# Side-chain edits to a helical minibinder against an ester cyclase

Target, an ester cyclase (possibly one domain of it): MQTLNDIYLAYLDSLNHQAFDELGTFVDDNVEHNGRPFGLSGYRDMLVKDFADIPDLRFEAEILVSDATRLAARLFFDCTPKSIFMDLPVNGRRVQFCEHVFYDFEQAKIRRVWSVLDKVAIERQLG

Starting binder, 64 residues: MEDDDDDDELRQIFESVLEIFEEEYENRENYEEILEWLKEFARRRGDDALEELFEILRARLEAQ

The two are predicted to dock like this:
Amino acid sequence: MQTLNDIYLAYLDSLNHQAFDELGTFVDDNVEHNGRPFGLSGYRDMLVKDFADIPDLRFEAEILVSDATRLAARLFFDCTPKSIFMDLPVNGRRVQFCEHVFYDFEQAKIRRVWSVLDKVAIERQLG
Amino acid sequence: MEDDDDDDELRQIFESVLEIFEEEYENRENYEEILEWLKEFARRRGDDALEELFEILRARLEAQ
Repeated sequence: MQTLNDIYLAYLDSLNHQAFDELGTFVDDNVEHNGRPFGLSGYRDMLVKDFADIPDLRFEAEILVSDATRLAARLFFDCTPKSIFMDLPVNGRRVQFCEHVFYDFEQAKIRRVWSVLDKVAIERQLG
Repeated sequence: MEDDDDDDELRQIFESVLEIFEEEYENRENYEEILEWLKEFARRRGDDALEELFEILRARLEAQ
């Protein structure tokens, strides 16, 4: 039987290959993101934009903890946003930061996502 | 019997998120939903110490 950790790692692998045509394998049609009803298309558009803004974006899980329906993750990023990221003028500088993200799964698909990015960590690197 | 590594890792996530919330006051509404999510997740795992820590830190954050 596949765990949510296994499913999530497969999801991250699909993101790292930019296999967005297959996003519906992992993400529910009615997915919500930070309380907003993105839907699958909105969720896909967000990810497409993220990779356009940060061409070397790569998702790496440092911590995964889950139960039968919920997963908490710490994701680590080491990447080079081209211009503005989180209202910060990163402007092609390489930065490292974490995202803490929390998921509700329904029928083994992502249904609700809450995301916390460590903006202050990026700010400190920009000086 | 719970996985000790998972409990330690969840505590690390919890502490990191609360530190971020203390530093980033701009998104309090979304932060409240996340804090409730974490509290419920800790409750489901039976982690009374983490639930108590969460309530102390939440009260401190709300007093800001």

The site was a face of target strands bearing I63, V65, A72, H100, F102, W114 and V116, bordered by the charged D67, R70, R74, D118 and R124. Binder helices 1 and 2 lay across it. All structures and binding changes came from computational prediction, and none was measured. Each design was made from, and compared with, the best so far, called the incumbent.

## Design 1: I20Y

I20Y, in helix 1, left predicted affinity essentially unchanged. Isoleucine had packed against target V116 and D118; tyrosine also reached L117 and hydrogen-bonded to H100. Binder V17, F21 and E24 lost contacts, possibly offsetting the gain. The starting binder remained the incumbent.

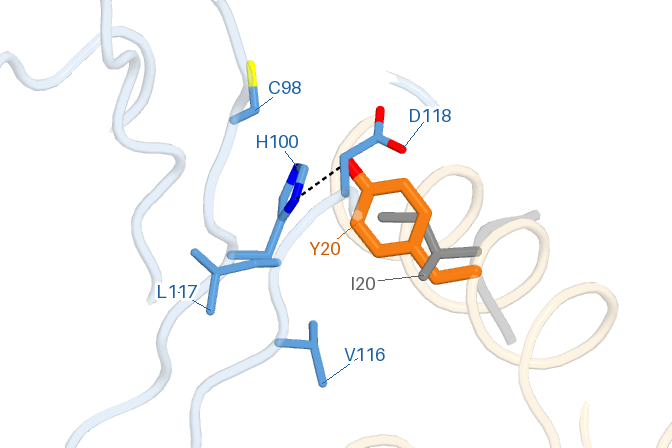
I20Y near target H100, V116, L117 and D118, with the old side chain gray, the new one orange and target residues blue. Throughout, dashed lines are the polar contacts of just the one model drawn; the text follows the consensus of the predictions, so the two can differ.

## Design 2: I34P

I34P, in helix 2, was predicted to destabilize the complex severely and was discarded. Isoleucine had rested on target F102, W114 and V116, whereas proline only grazed W114, and the binder shifted. Proline lacks a backbone hydrogen-bond donor, so it probably disturbed the helix as well as removing hydrophobic packing.

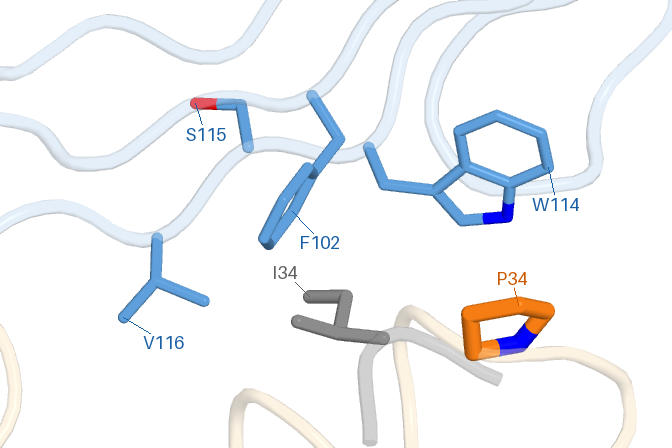
I34P beside target F102, W114 and V116.

## Design 3: E9M and E23R

E9M and E23R, both in helix 1, made no appreciable difference to predicted affinity and were not kept. Methionine extended the packing of position 9 from target I63 to V65. Arginine escaped the repulsion between E23 and target D118, but lost the V120 contact and replaced a salt bridge to R124 with like charges. These effects may have cancelled.

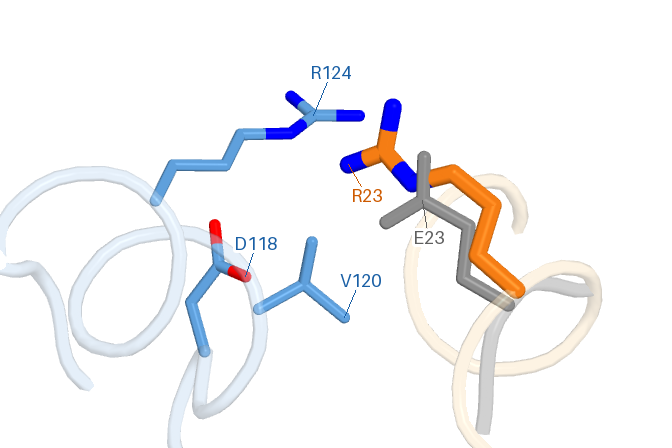
E23R near target D118, V120 and R124.

## Design 4: I13L and N30V

I13L in helix 1 and N30V in helix 2 gave a better predicted binder, which became the incumbent. Leucine stayed on target I63 and A72, trading A73, H100 and F102 for R74. Valine still packed against target N34, without asparagine's hydrogen bond. Nearby, binder L10 reached target V65. The mixed gains and losses did not clearly explain the improvement or assign it to either edit.

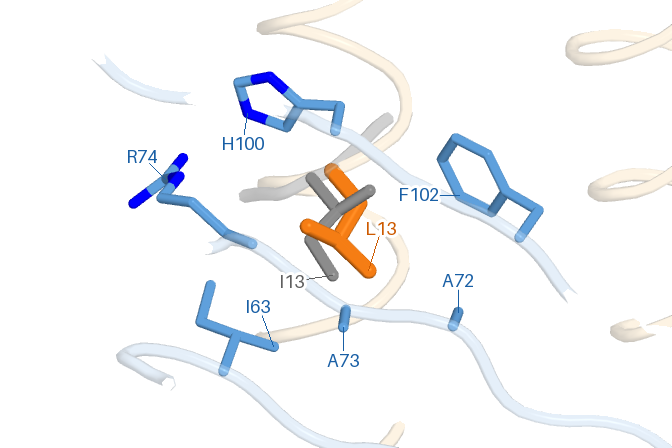
I13L among target I63, A72, A73, R74, H100 and F102.

## Design 5: D6K, E33D and F41R

With D6K in helix 1 and E33D and F41R in helix 2, predicted affinity decreased sharply, and the edits were dropped. The model could not place this binder reliably. Previously, D6 had touched target V65, E33 had hydrogen-bonded to W114, and F41 had covered V65, S66, D67 and R70. The shorter aspartate might fall short of W114, and arginine might be repelled by R70, but neither was tested alone.

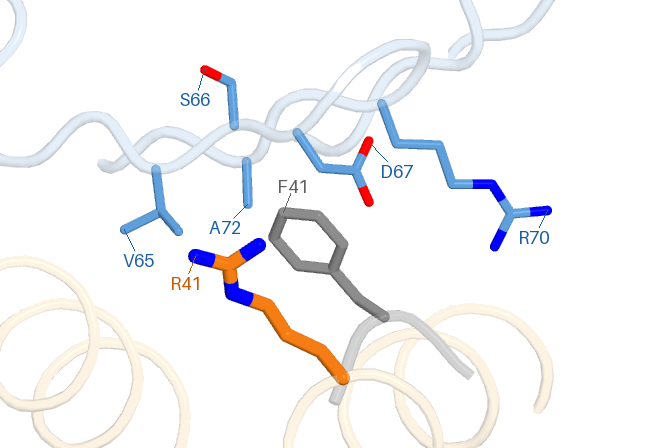
F41R near target V65, S66, D67 and R70.

## Design 6: R45K

R45K, in helix 2, was predicted to leave the complex about as stable, so the incumbent stood. Arginine had only brushed target V65, and lysine made no persistent contact. Exchanging long, positive side chains at the margin of the interface apparently mattered little.

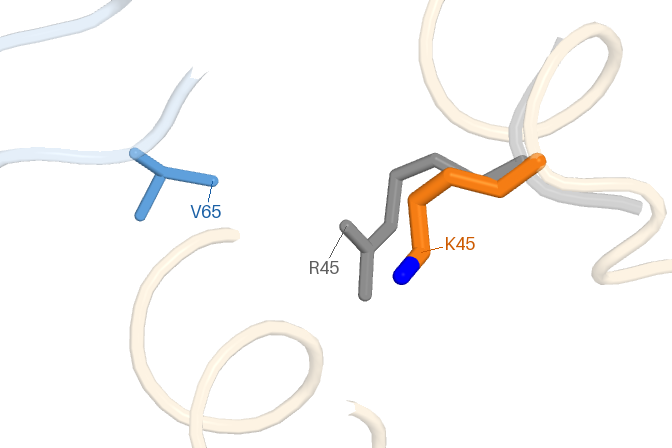
R45K near target V65.

## Design 7: D3T, S16E and F41I

Predicted affinity increased with D3T in the N-terminal loop, S16E in helix 1 and F41I in helix 2, and all three were carried forward. Position 3 had no stable target contact before or after. Serine 16 had hydrogen-bonded to target R74; the longer, negative glutamate formed a salt bridge with it and a hydrogen bond to H100. Isoleucine retained only R70 of phenylalanine's partners, while binder F14 reached target F102. The salt bridge was a plausible source of the gain, though it was not isolated.

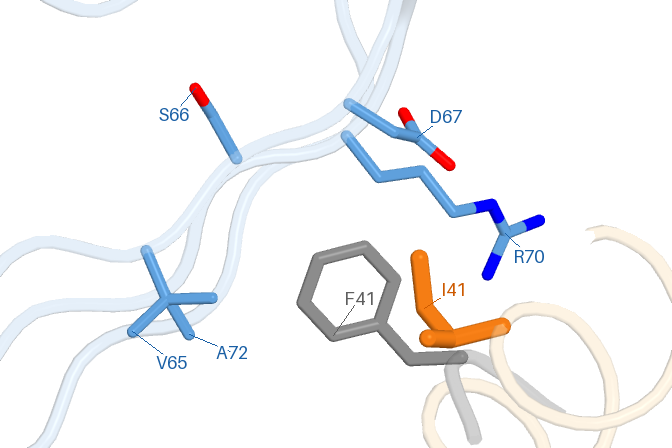
F41I near target V65, S66, D67 and R70.

## Design 8: R45L

R45L, in helix 2, produced a much poorer predicted binder and was rejected. Arginine had lightly touched target V65 and S66, and leucine found no lasting partner. Binder L13, F14 and I41 lost packing against target H100, F102 and R70, respectively. Since lysine had been tolerated, this position may need a polar side chain, although its own sparse contacts did not account for so large a loss.

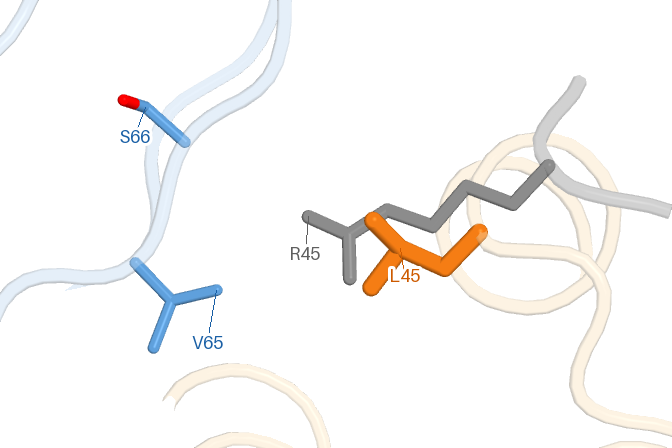
R45L near target V65 and S66.

## Design 9: F14V

F14V, in helix 1, was predicted to destabilize the complex strongly, and phenylalanine was retained. Its ring had packed against target F102, which the shorter valine did not reach. Binder E9 and L10 also came away from target V65, suggesting that the bulky ring helped seat the helix.

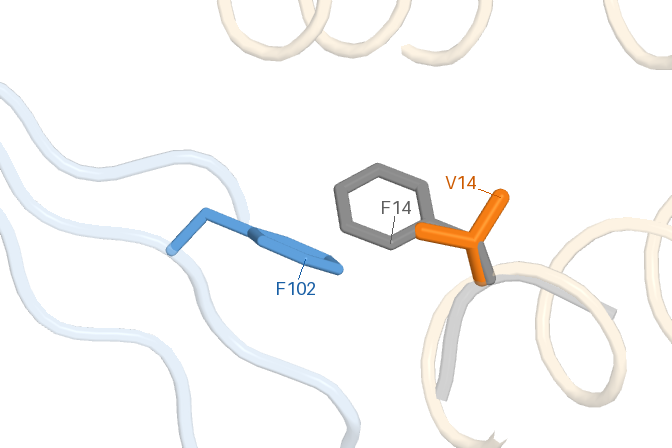
F14V beside target F102.

## Design 10: D6Q, E16M and Y31D

D6Q and E16M in helix 1, with Y31D in helix 2, greatly decreased predicted affinity and were discarded. No dependable binding arrangement emerged. Uncharged methionine could not reproduce the salt bridge from E16 to target R74, and aspartate put a charge where Y31 had packed on target V116. Either could have contributed, as could replacing D6 beside target V65.

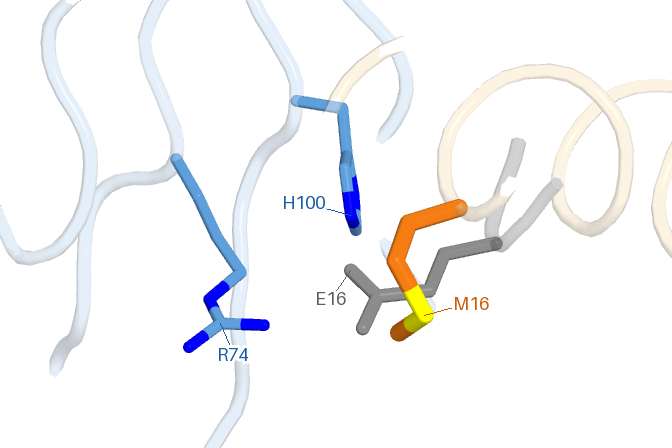
E16M near target R74 and H100, with the variant laid onto the earlier design's pose.

## Design 11: D6K and Y31L

D6K in helix 1 and Y31L in helix 2 yielded a far poorer predicted binder, leaving the incumbent in place. D6 had packed on target V65, but lysine only skimmed V65 and S66. Leucine scarcely reached target V116, where the larger tyrosine had rested, and binder F14 lost target F102. Looser hydrophobic packing was a possible cause, but the edits could not be separated.

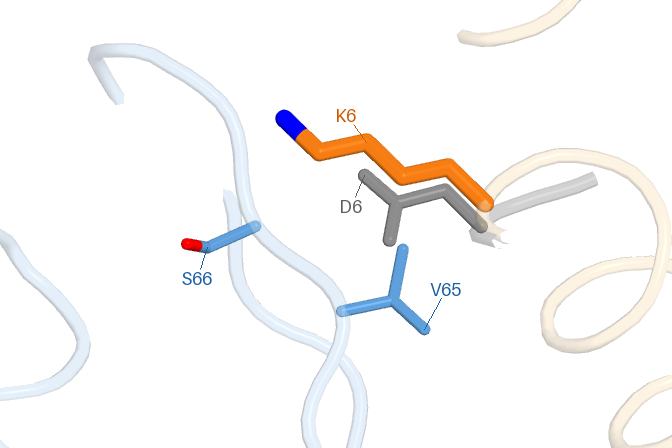
D6K near target V65 and S66.

## Design 12: R45H

R45H, in helix 2, was predicted to stabilize the complex and was adopted. Where arginine had grazed target V65 and S66, histidine packed against D67 and hydrogen-bonded to it. Binder M1 also settled onto all three target residues. The compact polar ring appeared to suit this acidic loop better than the flexible arginine and lysine or the nonpolar leucine.

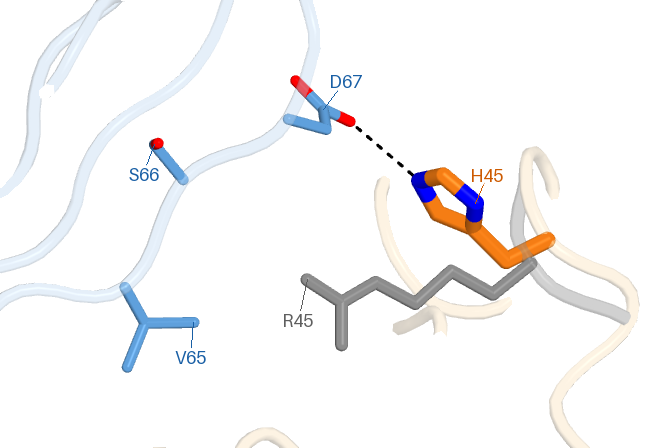
R45H beside target V65, S66 and D67.

## Design 13: D6K, V17A and R43K

Predicted affinity decreased with D6K and V17A in helix 1 and R43K in helix 2, and none was kept. Position 6 still packed on target V65, and position 43 remained off the interface. Valine 17 had contacted target H100 and F102, whereas alanine held only H100. Binder Y31 also lost target V116. Reduced hydrophobic coverage could explain the decline, although the charge reversal at position 6 might have shared in it.

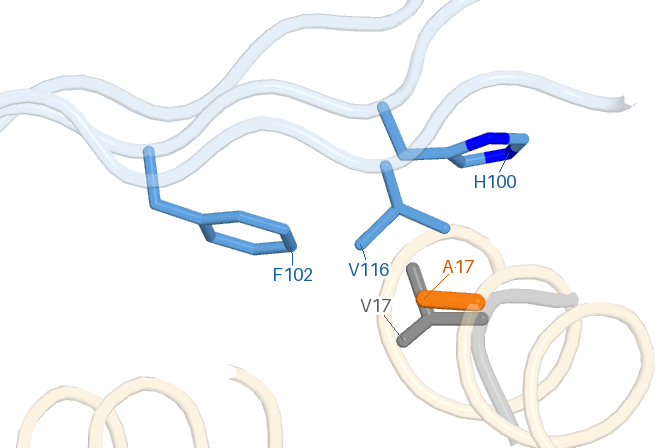
V17A near target H100, F102 and V116.

## Design 14: V17A and L57I

V17A in helix 1 and L57I in helix 3 were predicted to destabilize the complex markedly, so the incumbent stood. Here alanine kept both of valine's partners, target H100 and F102, and position 57 had no regular target contact in either form. Binder L10, L13 and H45 lost packing on target V65, H100 and D67, respectively. An indirect change in how the helices sat was possible, but contacts at the edited positions did not explain the result.

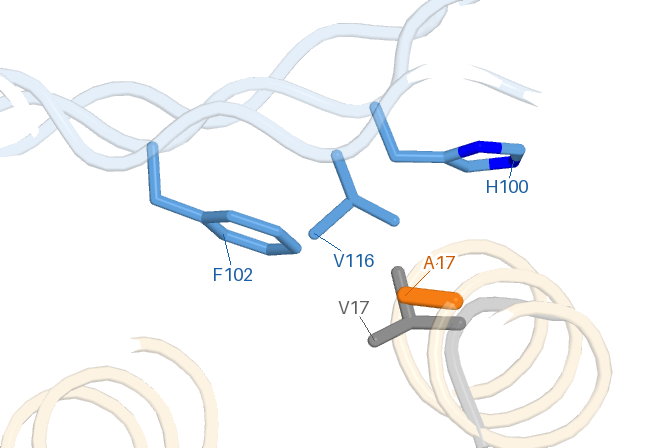
V17A beside target H100, F102 and V116.

## Design 15: D6K, V17A and I20S

D6K, V17A and I20S, all in helix 1, gave a much poorer predicted binder and were dropped. Lysine kept target V65 and added a hydrogen bond to the S66 backbone, but binder M1 lost its hold on that region. Alanine still touched target H100 and F102. Serine barely reached target D118 and gave up isoleucine's packing on V116. Shrinking two hydrophobic residues a helical turn apart may have left this surface poorly covered.

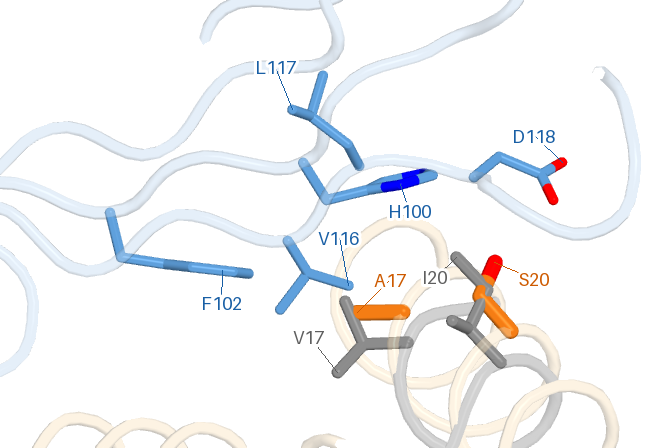
V17A and I20S near target H100, F102, V116 and D118.

## Design 16: V17A, E36D and R44E

V17A in helix 1, with E36D and R44E in helix 2, lowered predicted affinity, and the set was rejected. Alanine lost target F102, and aspartate 36 lost glutamate's faint contact with target R70. R44 had formed a salt bridge with target D67 and a hydrogen bond to T69 while lying against the like-charged R70. Glutamate gave these up for a salt bridge to R70. This design alone could not apportion the loss.

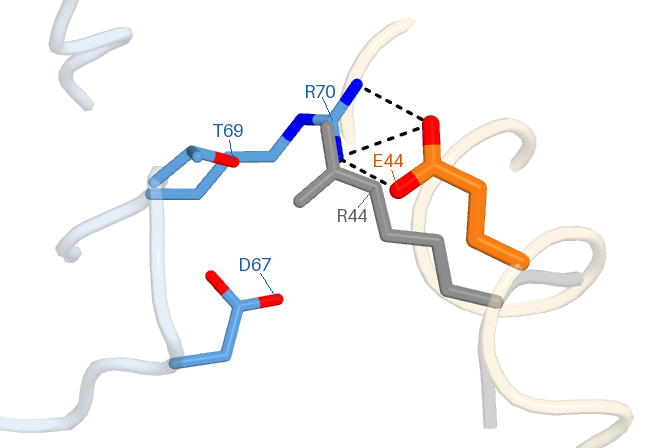
R44E near target D67, T69 and R70.

## Design 17: D4E and R44E

D4E in helix 1 and R44E in helix 2 gave a comparable predicted binder and were not adopted. Position 4 stayed off the interface. Glutamate 44 again paired with target R70 but lay near the negative D67, reversing arginine's attraction and repulsion. This apparently even exchange suggested that the loss in design 16 owed more to V17A or E36D.

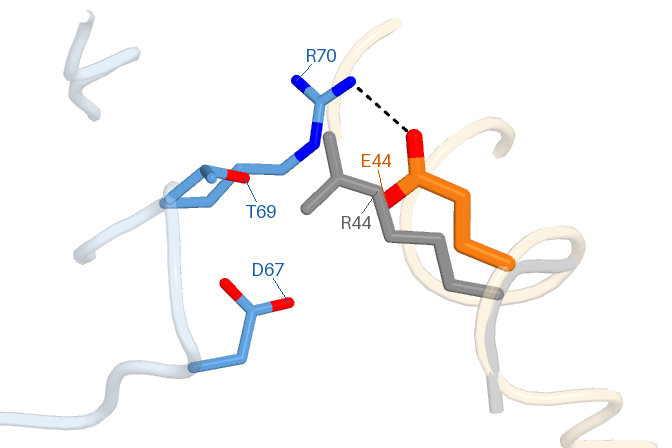
R44E beside target D67, T69 and R70.

## Design 18: E9V and F21N

E9V and F21N, both in helix 1, were predicted to destabilize the complex substantially and were discarded. Glutamate 9 had spanned target I63 and V65, while valine touched only V65. Position 21 had no sustained target contact before or after, so direct contacts explained little. Replacing an aromatic ring with polar asparagine may have weakened packing within the binder.

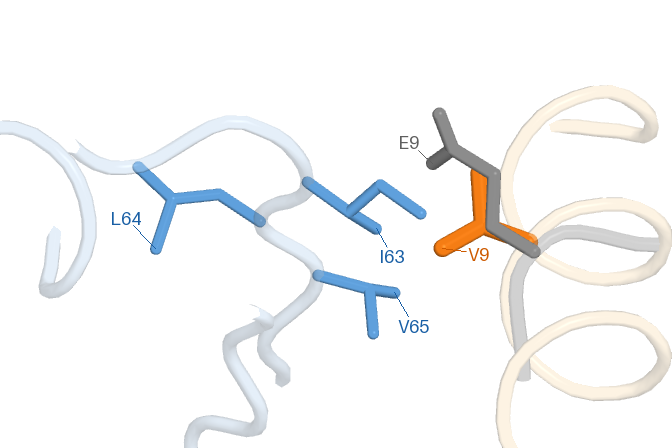
E9V near target I63, L64 and V65.

## Design 19: E9V

E9V alone, in helix 1, left predicted affinity about level, and the incumbent stood. Valine again kept target V65 and lost I63. That contact therefore seemed dispensable, implicating F21N, alone or in combination, in the preceding loss.

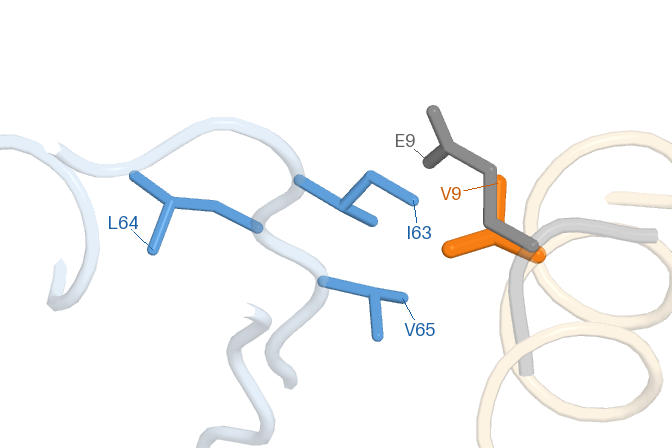
E9V beside target I63, L64 and V65.

## The best design and what the target favors

Design 12 was the best overall, carrying D3T, I13L, S16E, N30V, F41I and R45H. It was a far better predicted binder than the start, with a confidently modelled interface.

Final sequence: METDDDDDELRQLFEEVLEIFEEEYENREVYEEILEWLKEIARRHGDDALEELFEILRARLEAQ

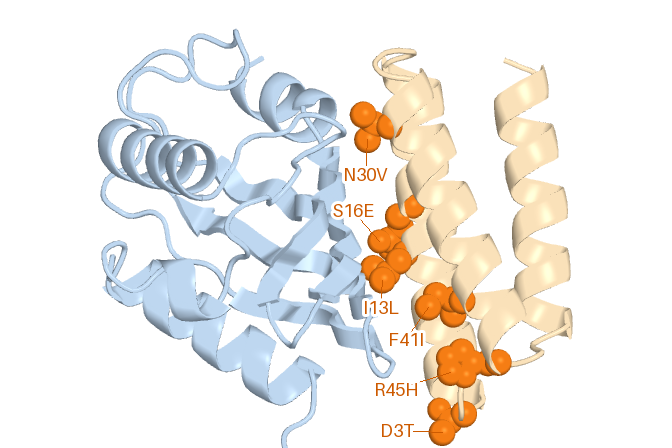
The final complex, with the target pale blue, the binder pale orange and side chains that differ from the start as orange spheres.

The predictions favored substantial hydrophobic side chains over the target's strands. Binder L13 covered target I63 and A72, F14, V17, I34 and W37 converged on F102, and I20 and Y31 rested on V116. The evidence was most direct for F14 and I34, where single edits caused large predicted losses. V17, I20 and Y31 were shrunk only alongside other edits, and W37 was never varied.

Around this patch, the predictions favored polar partners: histidine at binder position 45 for target D67 and, less certainly, glutamate at 16 for target R74 and H100. Position 44, between opposite target charges, appeared to accept either charge, and position 9 tolerated methionine or valine.

The predictions argued against proline at binder position 34, valine at 14, leucine at 45 and probably asparagine at 21, even though F21 lay off the final interface. Every design containing D6K or V17A was also a poorer predicted binder, though neither edit was tested alone.